The site on this target, a C40 family peptidase from Roseobacteraceae, offered a binder little charge to work with. It was a largely nonpolar surface assembled from helices, strands and loops, including the start of the chain. The chemical problem was to cover its aromatic rings, prolines and aliphatic side chains closely without crowding them or stranding polar groups away from water.

Target sequence, possibly a single domain of the protein: MTFSSFVGIPHLDLGLTRAGADCYGLVWLVYAEALGVELPRHDCIVAAETPPAERAAHIAGGLASGPWRRVEQIRPFDLLLFNVRAQGDHVAVAVTPRLMLHNHARSQSAIVDFNVTPWPRRFAGAYRHESQ

Starting nanobody (VHH), 124 residues: QVQLQESGGGLVQAGDSLRLSCAASGRTSSIKAMGWFRQAPGKEREFVAGIILRDGSTHYADFVKGRFTISRDNVKNTVYLQMNSLKPEDTAVYYCAAARAHLIPDNEYYVDYWGQGTQVTVSS

A model of the two together, with the target as the first chain:
């Protein structure tokens, strides 16, 4: 498979499958399928529409549950954190130091340049899983 | 901890075939995908072909157009590049690449180990 095989996955709040995934669920799929690493799942399934602050809490819980370290130089598979509607409420997986694979509400997964507006202003850090 | 040794390069005529081999040694259980890149003089290194070792799925650069075939021998920890209908523009140093992810290493950023390269020269 290539990174492009993860393009076009429909957005589904708390989804962890190719039939539907949210922003974290897409990262989970990439780690499971490409790296053979099982990240923590969304253990608490809530209403279909997750508020930004609650989504941020789920992301923070995932980062705290897995051994992640903050990095300054981005490599493929690094988790990228963004502030969209709340602090730290969106995550993506780095494809290159310039491109990310992400999934956004009311959309589907895509590879985009995160050095293009609006992403640089939203960027909150990059994190590397200790398995990498 | 992983070494990649290419072989099979040389000088051939346009239209000829050539088979490259890349043998992996060391901690080969960590390698999940392999592939080939090439670098012509004055040009950037570019992806040629890749294969996922567990299932044999392959991916090729557009310029290959069915002329090259990548294959594997997991018992020997070796991958092959069969190059048919060679053209002068295929002249390059060919590098073996290996990756620890189950992902075709179609970008240098995904490559964890490189071979030393083998020269392929195609005369007209």
């Amino acid at each position: 498979m290539t990174f492009s095989s993860f393009v076009g996955i429909p957005h589904l709040d708390l989804g962890l499958t190719r039939a539907g995934a949210d922003c974290y669920g897409l990262v989970w799929l990439v780690y499971a399928e490409a790296l053979g690493v099982e990240l923590p799942r969304h253990d608490c399934i809530v209403a279909a529409e997750t508020p930004p602050a609650e989504r941020a809490a789920h992301i923070a819980g995932g980062l705290a549950s897995g051994p992640w370290r903050r990095v300054e130089q981005i490599r493929p598979f690094d988790l990228l954190l963004f502030n969209v509607r709340a602090q730290g409420d969106h995550v993506a997986v780095a494809v290159t130091p310039r491109l990310m694979l992400h999934n956004h509400a009311r959309s589907q997964s895509a590879i985009v340049d995160f050095n293009v507006t609006p992403w640089p202003r939203r960027f909150a850090g990059a994190y590397r899983h200790e398995s990498q | 901890q992983v070494q990649l040794q290419e072989s099979g390069g040389g000088l051939v005529q346009a239209g000829d075939s050539l088979r490259l081999s890349c043998a992996a040694s060391g901690r080969t259980s960590s390698i999940k995908a392999m592939g080939w890149f090439r670098q012509a003089p004055g040009k950037e290194r570019e992806f040629v072909a890749g294969i996922i070792l567990r299932d044999g799925s392959t991916h090729y650069a557009d310029f290959v157009k069915g002329r090259f075939t990548i294959s594997r021998d997991n018992v020997k920890n070796t991958v092959y590049l069969q190059m048919n209908s060679l053209k002068p523009e295929d002249t390059a140093v060919y590098y073996c690449a290996a990756a620890r992810a189950h992902l075709i290493p179609d970008n240098e950023y995904y490559v964890d180990y490189w071979g030393q390269g083998t020269q392929v020269t195609v005369s007209s």

Residues are numbered sequentially along each chain, not by an antibody scheme. All structures and binding outcomes here were predicted by computation, and none was measured.

In the starting model, the binder's CDR3 supplied most of the interface through Ala101, His102, Leu103, Ile104, Tyr109 and Tyr110. From CDR2, His59 rested against target Thr2, and Arg54 hydrogen-bonded to the backbone of target Glu33. Each trial was made on, and compared with, the best design so far, called the template.

## Trial 1: Ala101Val

Ala101Val ranked far worse than the starting design. The methyl group of this CDR3 alanine had lain against target Phe77, a strand residue. With valine, the calculation found no reliable binding arrangement, so there were no new contacts to inspect. A plausible reading was that the space beside the ring could not take a larger side chain. The template kept Ala101.

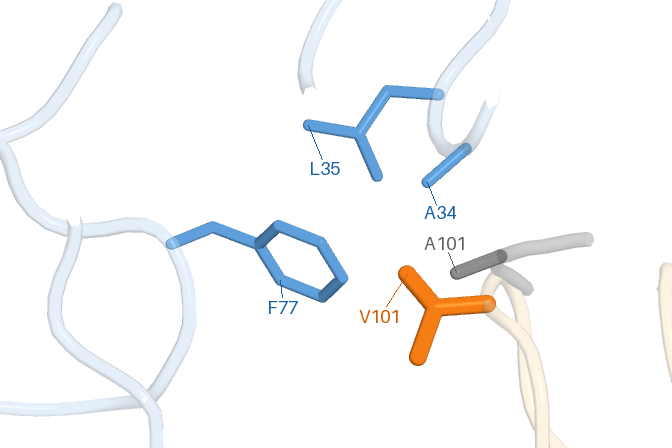
Ala101Val laid onto the earlier design's pose near target Ala34, Leu35 and Phe77, with the old side chain gray, the new one orange and target residues blue. Here and below, any dashes link polar atoms that lie close in one sampled model; a bond that most other predictions lack is treated as absent in the text.

## Trial 2: Ile104Leu

Ile104Leu was predicted to impair binding severely. In CDR3, Ile104 had formed a backbone-to-backbone hydrogen bond with target Met1 and touched target Thr2, whereas the leucine variant could not be placed on the target with confidence. The two residues are isomers, but isoleucine branches at the beta carbon, which tends to favor an extended backbone. Moving the branch outward may have unsettled the stretch of loop that paired with Met1. Ile104 stayed.

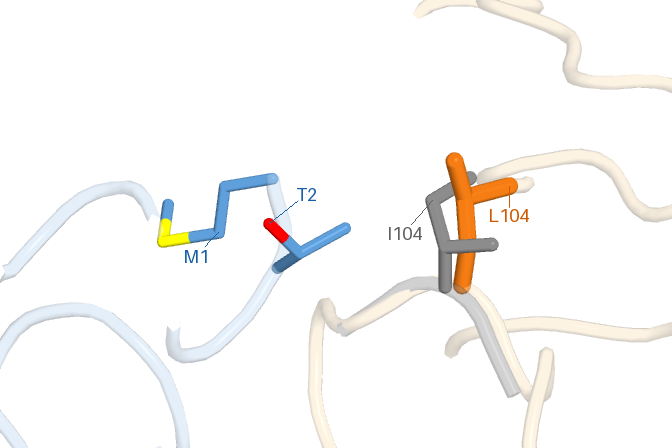
Ile104Leu, shown with target Met1 and Thr2.

## Trial 3: Tyr110Phe

Tyr110Phe ranked better. The CDR3 tyrosine had nestled among target Phe3, Pro76 and Val95 and hydrogen-bonded to the Val95 backbone. Phenylalanine kept the nonpolar contacts and gave up the hydrogen bond. Burying a hydroxyl means stripping away its water, and the bond here may not have repaid that cost. The Phe110 design became the template.

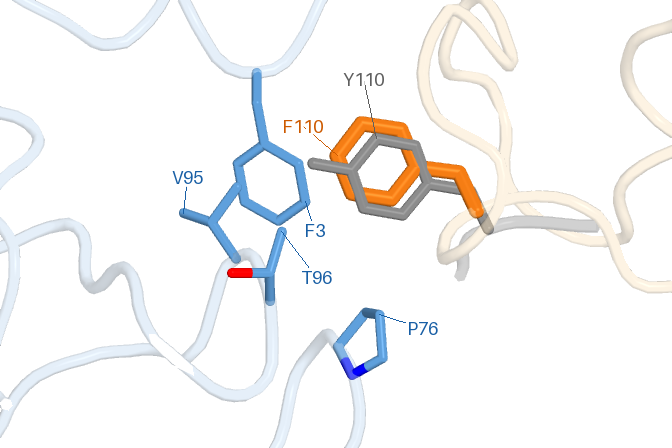
Tyr110Phe among target Phe3, Pro76, Val95 and Thr96.

## Trial 4: Phe110Met

With Phe110Met, predicted binding was stronger. Methionine still met target Phe3 and Pro76, but exchanged the contact with Val95 for one with Phe77. Elsewhere, binder Asn107 came to rest against target Thr96, and binder Ile104 lost touch with target Thr2. A flexible thioether can adapt to a recess that a rigid ring fits less well, and sulfur interacts favorably with aromatic rings, which may explain the gain beside two phenylalanines. Met110 was carried forward in the new template.

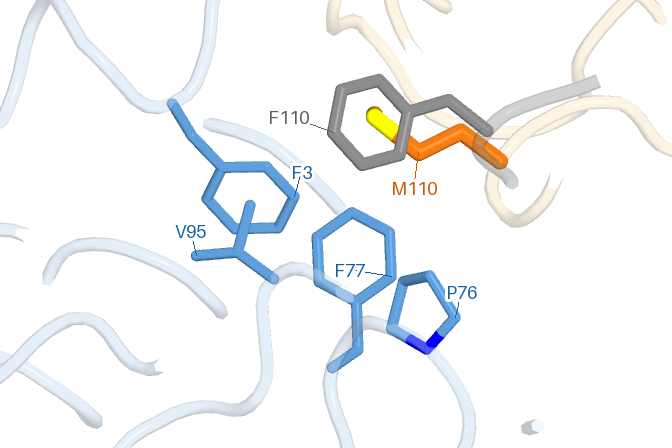
Phe110Met with target Phe3, Pro76, Phe77 and Val95.

## Trial 5: Asn107Ser

The calculation disfavored Asn107Ser. In the template, this CDR3 asparagine hydrogen-bonded to the backbone of target Val95 and leaned on target Thr96. Serine held no lasting contact with the target, and a restored contact between binder Ile104 and target Thr2 did not compensate. Serine is polar too, but was probably too short to reach the strand as the amide had. Asn107 was retained.

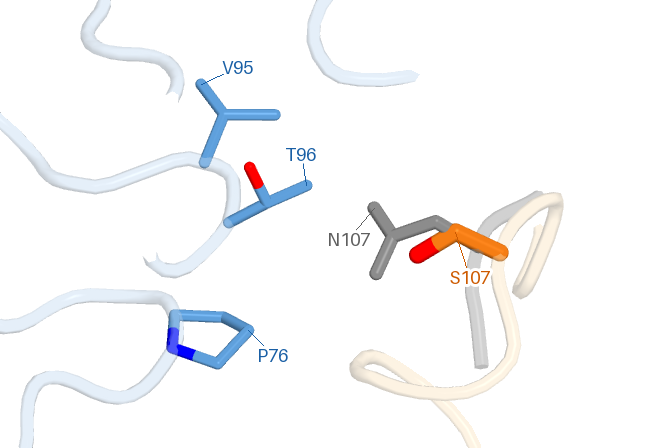
Asn107Ser near target Pro76, Val95 and Thr96.

## Trial 6: Tyr109Ala

Tyr109Ala was predicted to diminish binding sharply. The CDR3 tyrosine had spread across target Pro76, Thr96 and Pro97, while alanine reached only Pro76. Neighboring binder Met110 also lost its contact with target Phe77. Aromatic faces stack well against proline rings, so the tyrosine probably both covered this patch and helped to seat its neighbor. The template was unchanged.

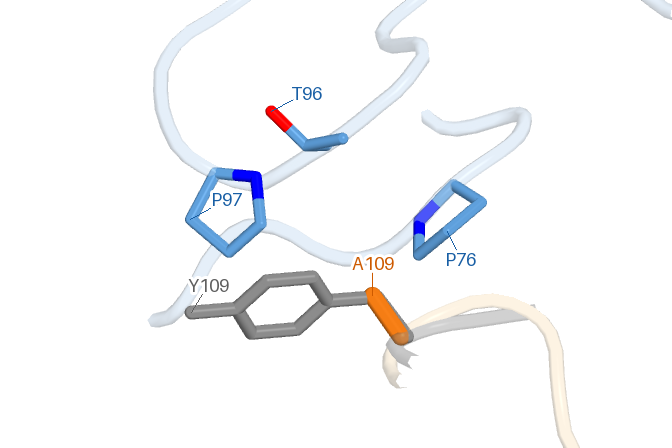
Tyr109Ala beside target Pro76, Thr96 and Pro97.

## Trial 7: His102Trp

His102Trp left predicted binding about the same. Like histidine, tryptophan at this CDR3 position lay against target Ala34, a helix residue, and made a backbone-to-backbone hydrogen bond with it. The larger ring also reached target Leu35 and Gly36, but the added contact brought no clear benefit. This suggested that the backbone bond, which both residues supplied, mattered more than ring size. His102 remained in the template.

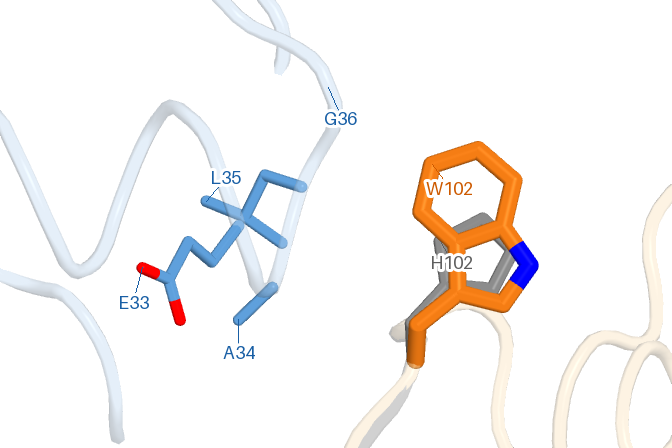
His102Trp alongside target Glu33, Ala34, Leu35 and Gly36.

## Trial 8: Ser57Met

Ser57Met made no appreciable difference to the ranking. The CDR2 serine had only grazed target Met1, and methionine did no more. The position seemed too peripheral for a longer, greasier side chain to find a surface to cover. The mutation was not kept.

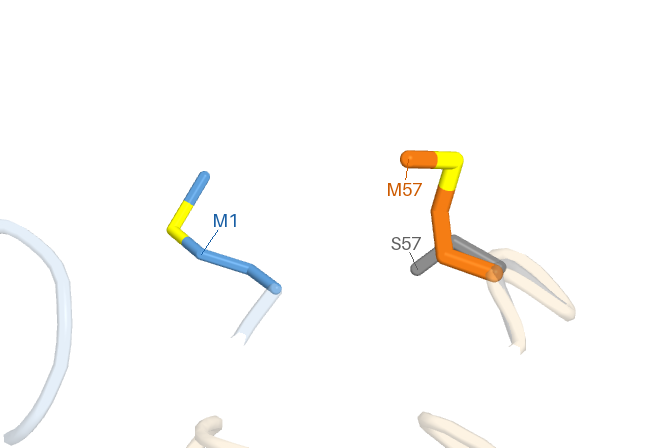
Ser57Met near target Met1.

## Trial 9: Ala101Trp

Predicted binding was much weaker with Ala101Trp. Where alanine had touched only target Phe77, tryptophan also met Leu35 and Pro76 and hydrogen-bonded to Gln132. However, binder His102 no longer rested against target Ala34, and binder Arg100 came close to target Arg75, bringing positive charges together. The indole apparently won its contacts by disturbing the surrounding loop. Together with the valine result, this pointed to a position that needed a very small side chain, and Ala101 stayed.

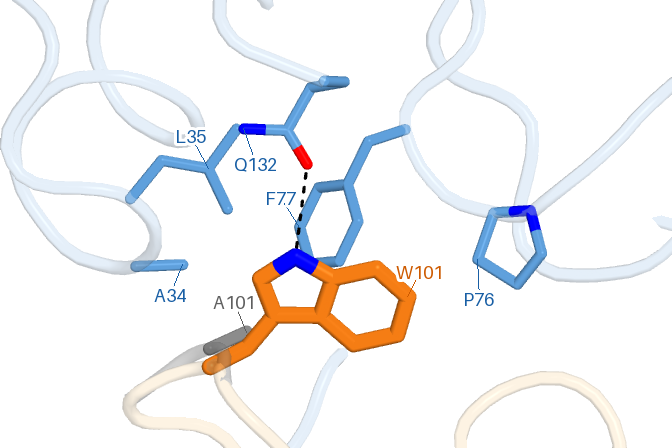
Ala101Trp with target Ala34, Leu35, Pro76, Phe77 and Gln132.

## Trial 10: Leu103Val

Leu103Val ranked worse than the template. Leu103 sat at the heart of the CDR3 interface, touching target Met1, Thr2, Phe3, Ala34 and Phe77. Valine kept Met1, Thr2 and Ala34 but fell short of both phenylalanines. The shorter side chain likely left the aromatic part of this hydrophobic pocket unfilled. The template kept leucine.

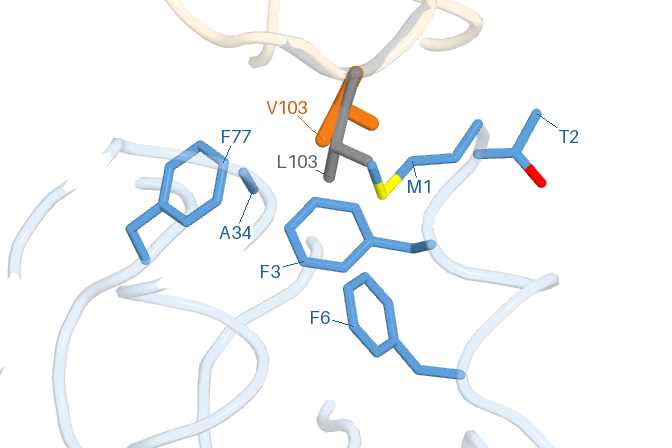
Leu103Val among target Met1, Thr2, Phe3, Phe6, Ala34 and Phe77.

## Trial 11: Ile104Trp

Ile104Trp was strongly disfavored by the calculation. In the current template, Ile104 engaged the target only through its backbone hydrogen bond with Met1. Tryptophan preserved that bond and added side-chain contact with target Met1 and Thr2, but binder His59 parted from Thr2 and binder Asn107 from target Thr96. The bulky ring may have displaced its neighbors, and, like leucine, it lacked the beta branch that possibly shaped the loop. It was not adopted.

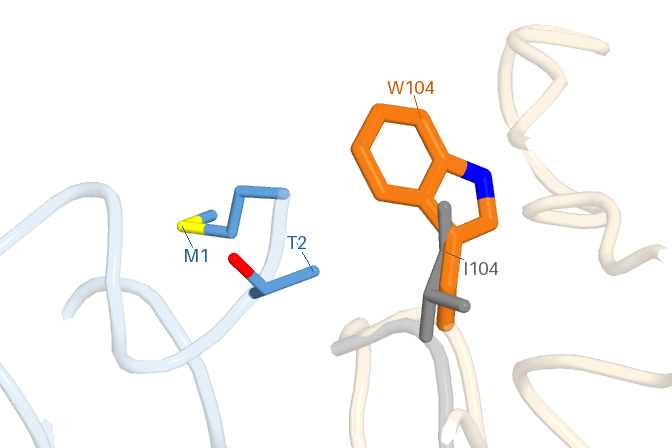
Ile104Trp next to target Met1 and Thr2.

## Trial 12: Leu103Tyr

Leu103Tyr ranked far below the template. Leucine had fitted among target Met1, Thr2, Phe3, Ala34 and Phe77, but tyrosine yielded no dependable model of the complex. Its long, rigid ring and polar tip were probably more than this nonpolar pocket could accept. With valine apparently too short, leucine looked well matched to the space and was retained.

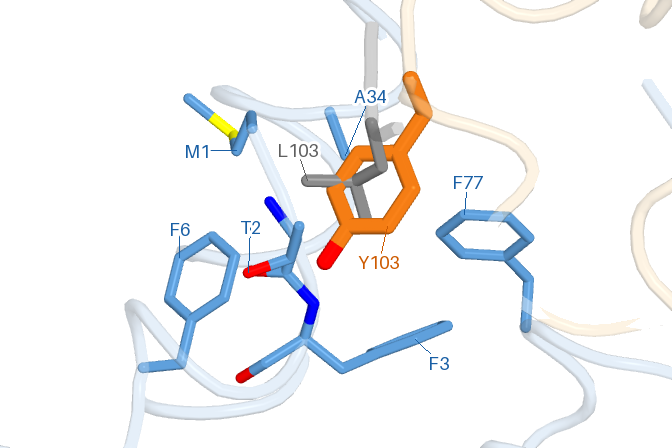
Leu103Tyr with target Met1, Thr2, Phe3, Phe6, Ala34 and Phe77.

## Trial 13: Tyr109Thr

Tyr109Thr was predicted to impair binding greatly. Threonine still touched target Pro76 and Pro97 but lost the tyrosine's contact with Thr96. Binder Asn107 also stopped resting against Thr96, and binder Met110 drew away from target Phe77. As with alanine, the damage spread beyond the mutated residue, supporting the idea that the broad ring organized this end of CDR3. Tyr109 stayed in place.

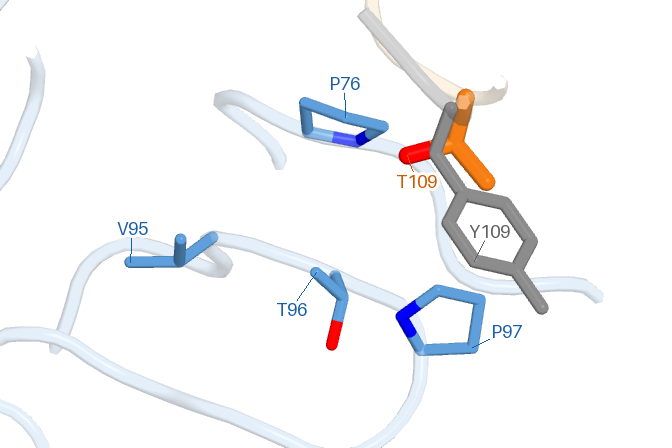
Tyr109Thr near target Pro76, Val95, Thr96 and Pro97.

## Trial 14: Ile104Val

Ile104Val ranked about level with the template. Valine maintained the backbone hydrogen bond with target Met1 and, like isoleucine, made no other notable target contact. The two beta-branched residues thus behaved alike, while leucine and tryptophan had fared far worse. That pattern suggested a need for a compact, beta-branched shape, though the contacts alone could not establish it. With no gain, the template kept Ile104.

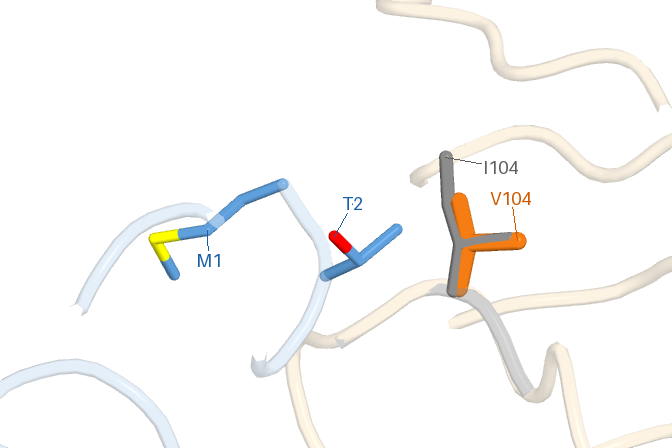
Ile104Val beside target Met1 and Thr2.

## Trial 15: Ile52Val

With Ile52Val, predicted binding was essentially unchanged. Both side chains at this CDR2 position merely brushed target Met1. Nearby, binder Arg54 regained its hydrogen bond to the backbone of target Glu33, and binder Ser57 formed one to the backbone of Met1. These bonds did not lift the ranking, perhaps because at the rim of the interface they only replaced bonds to water. The mutation was not carried forward.

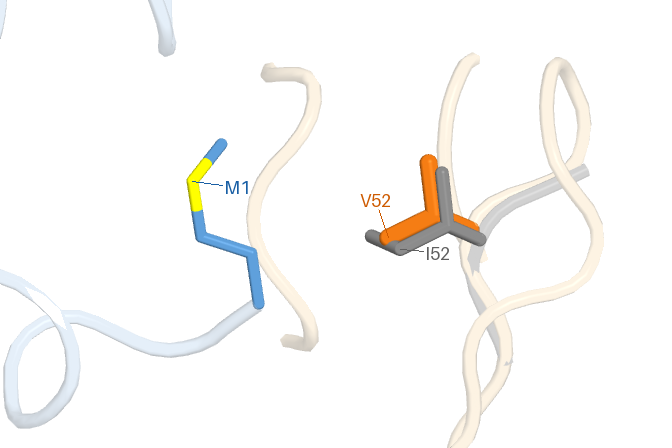
Ile52Val near target Met1.

## The best design

The best design was the template from trial 4. It differed from the start only by Tyr110Met, reached by way of phenylalanine. It ranked far better than the starting nanobody, and its predicted interface was of moderate confidence.

Final sequence: QVQLQESGGGLVQAGDSLRLSCAASGRTSSIKAMGWFRQAPGKEREFVAGIILRDGSTHYADFVKGRFTISRDNVKNTVYLQMNSLKPEDTAVYYCAAARAHLIPDNEYMVDYWGQGTQVTVSS

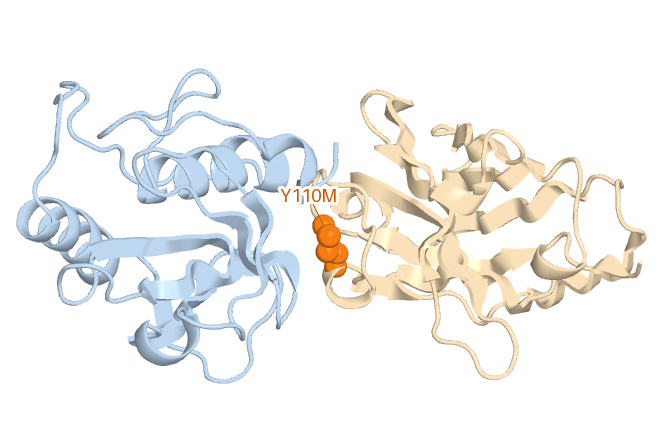
The whole final complex, with the target pale blue, the binder pale orange and the side chain that differs from the start, Met110, as orange spheres.

## What this target wants from a binder

The predictions favored an interface carried by CDR3, with nonpolar side chains closely fitted around target Phe3, Pro76 and Phe77. They preferred a tiny alanine at binder position 101, leucine in the pocket at 103, and the broad ring of Tyr109 across target Pro76, Thr96 and Pro97. At 110, flexible methionine was favored over phenylalanine, and phenylalanine over tyrosine.

The polar anchors in the model were hydrogen bonds to the target's backbone, from the main chain of binder 102 to Ala34, from the main chain of 104 to Met1, and from Asn107 to Val95. Position 102 accepted histidine or tryptophan, 104 accepted beta-branched isoleucine or valine, and 107 did better with asparagine than with the shorter serine. Binder His59 and Asp106 also touched target Thr2 but were not tested, and the mutations at CDR2 positions 52 and 57 made little difference.

The calculations argued against enlarging 101, putting valine or tyrosine at 103, using leucine or tryptophan at 104, and shrinking 107 or 109. Extra contacts alone did not improve predicted binding, and where they came at the expense of neighboring residues, the design ranked far worse.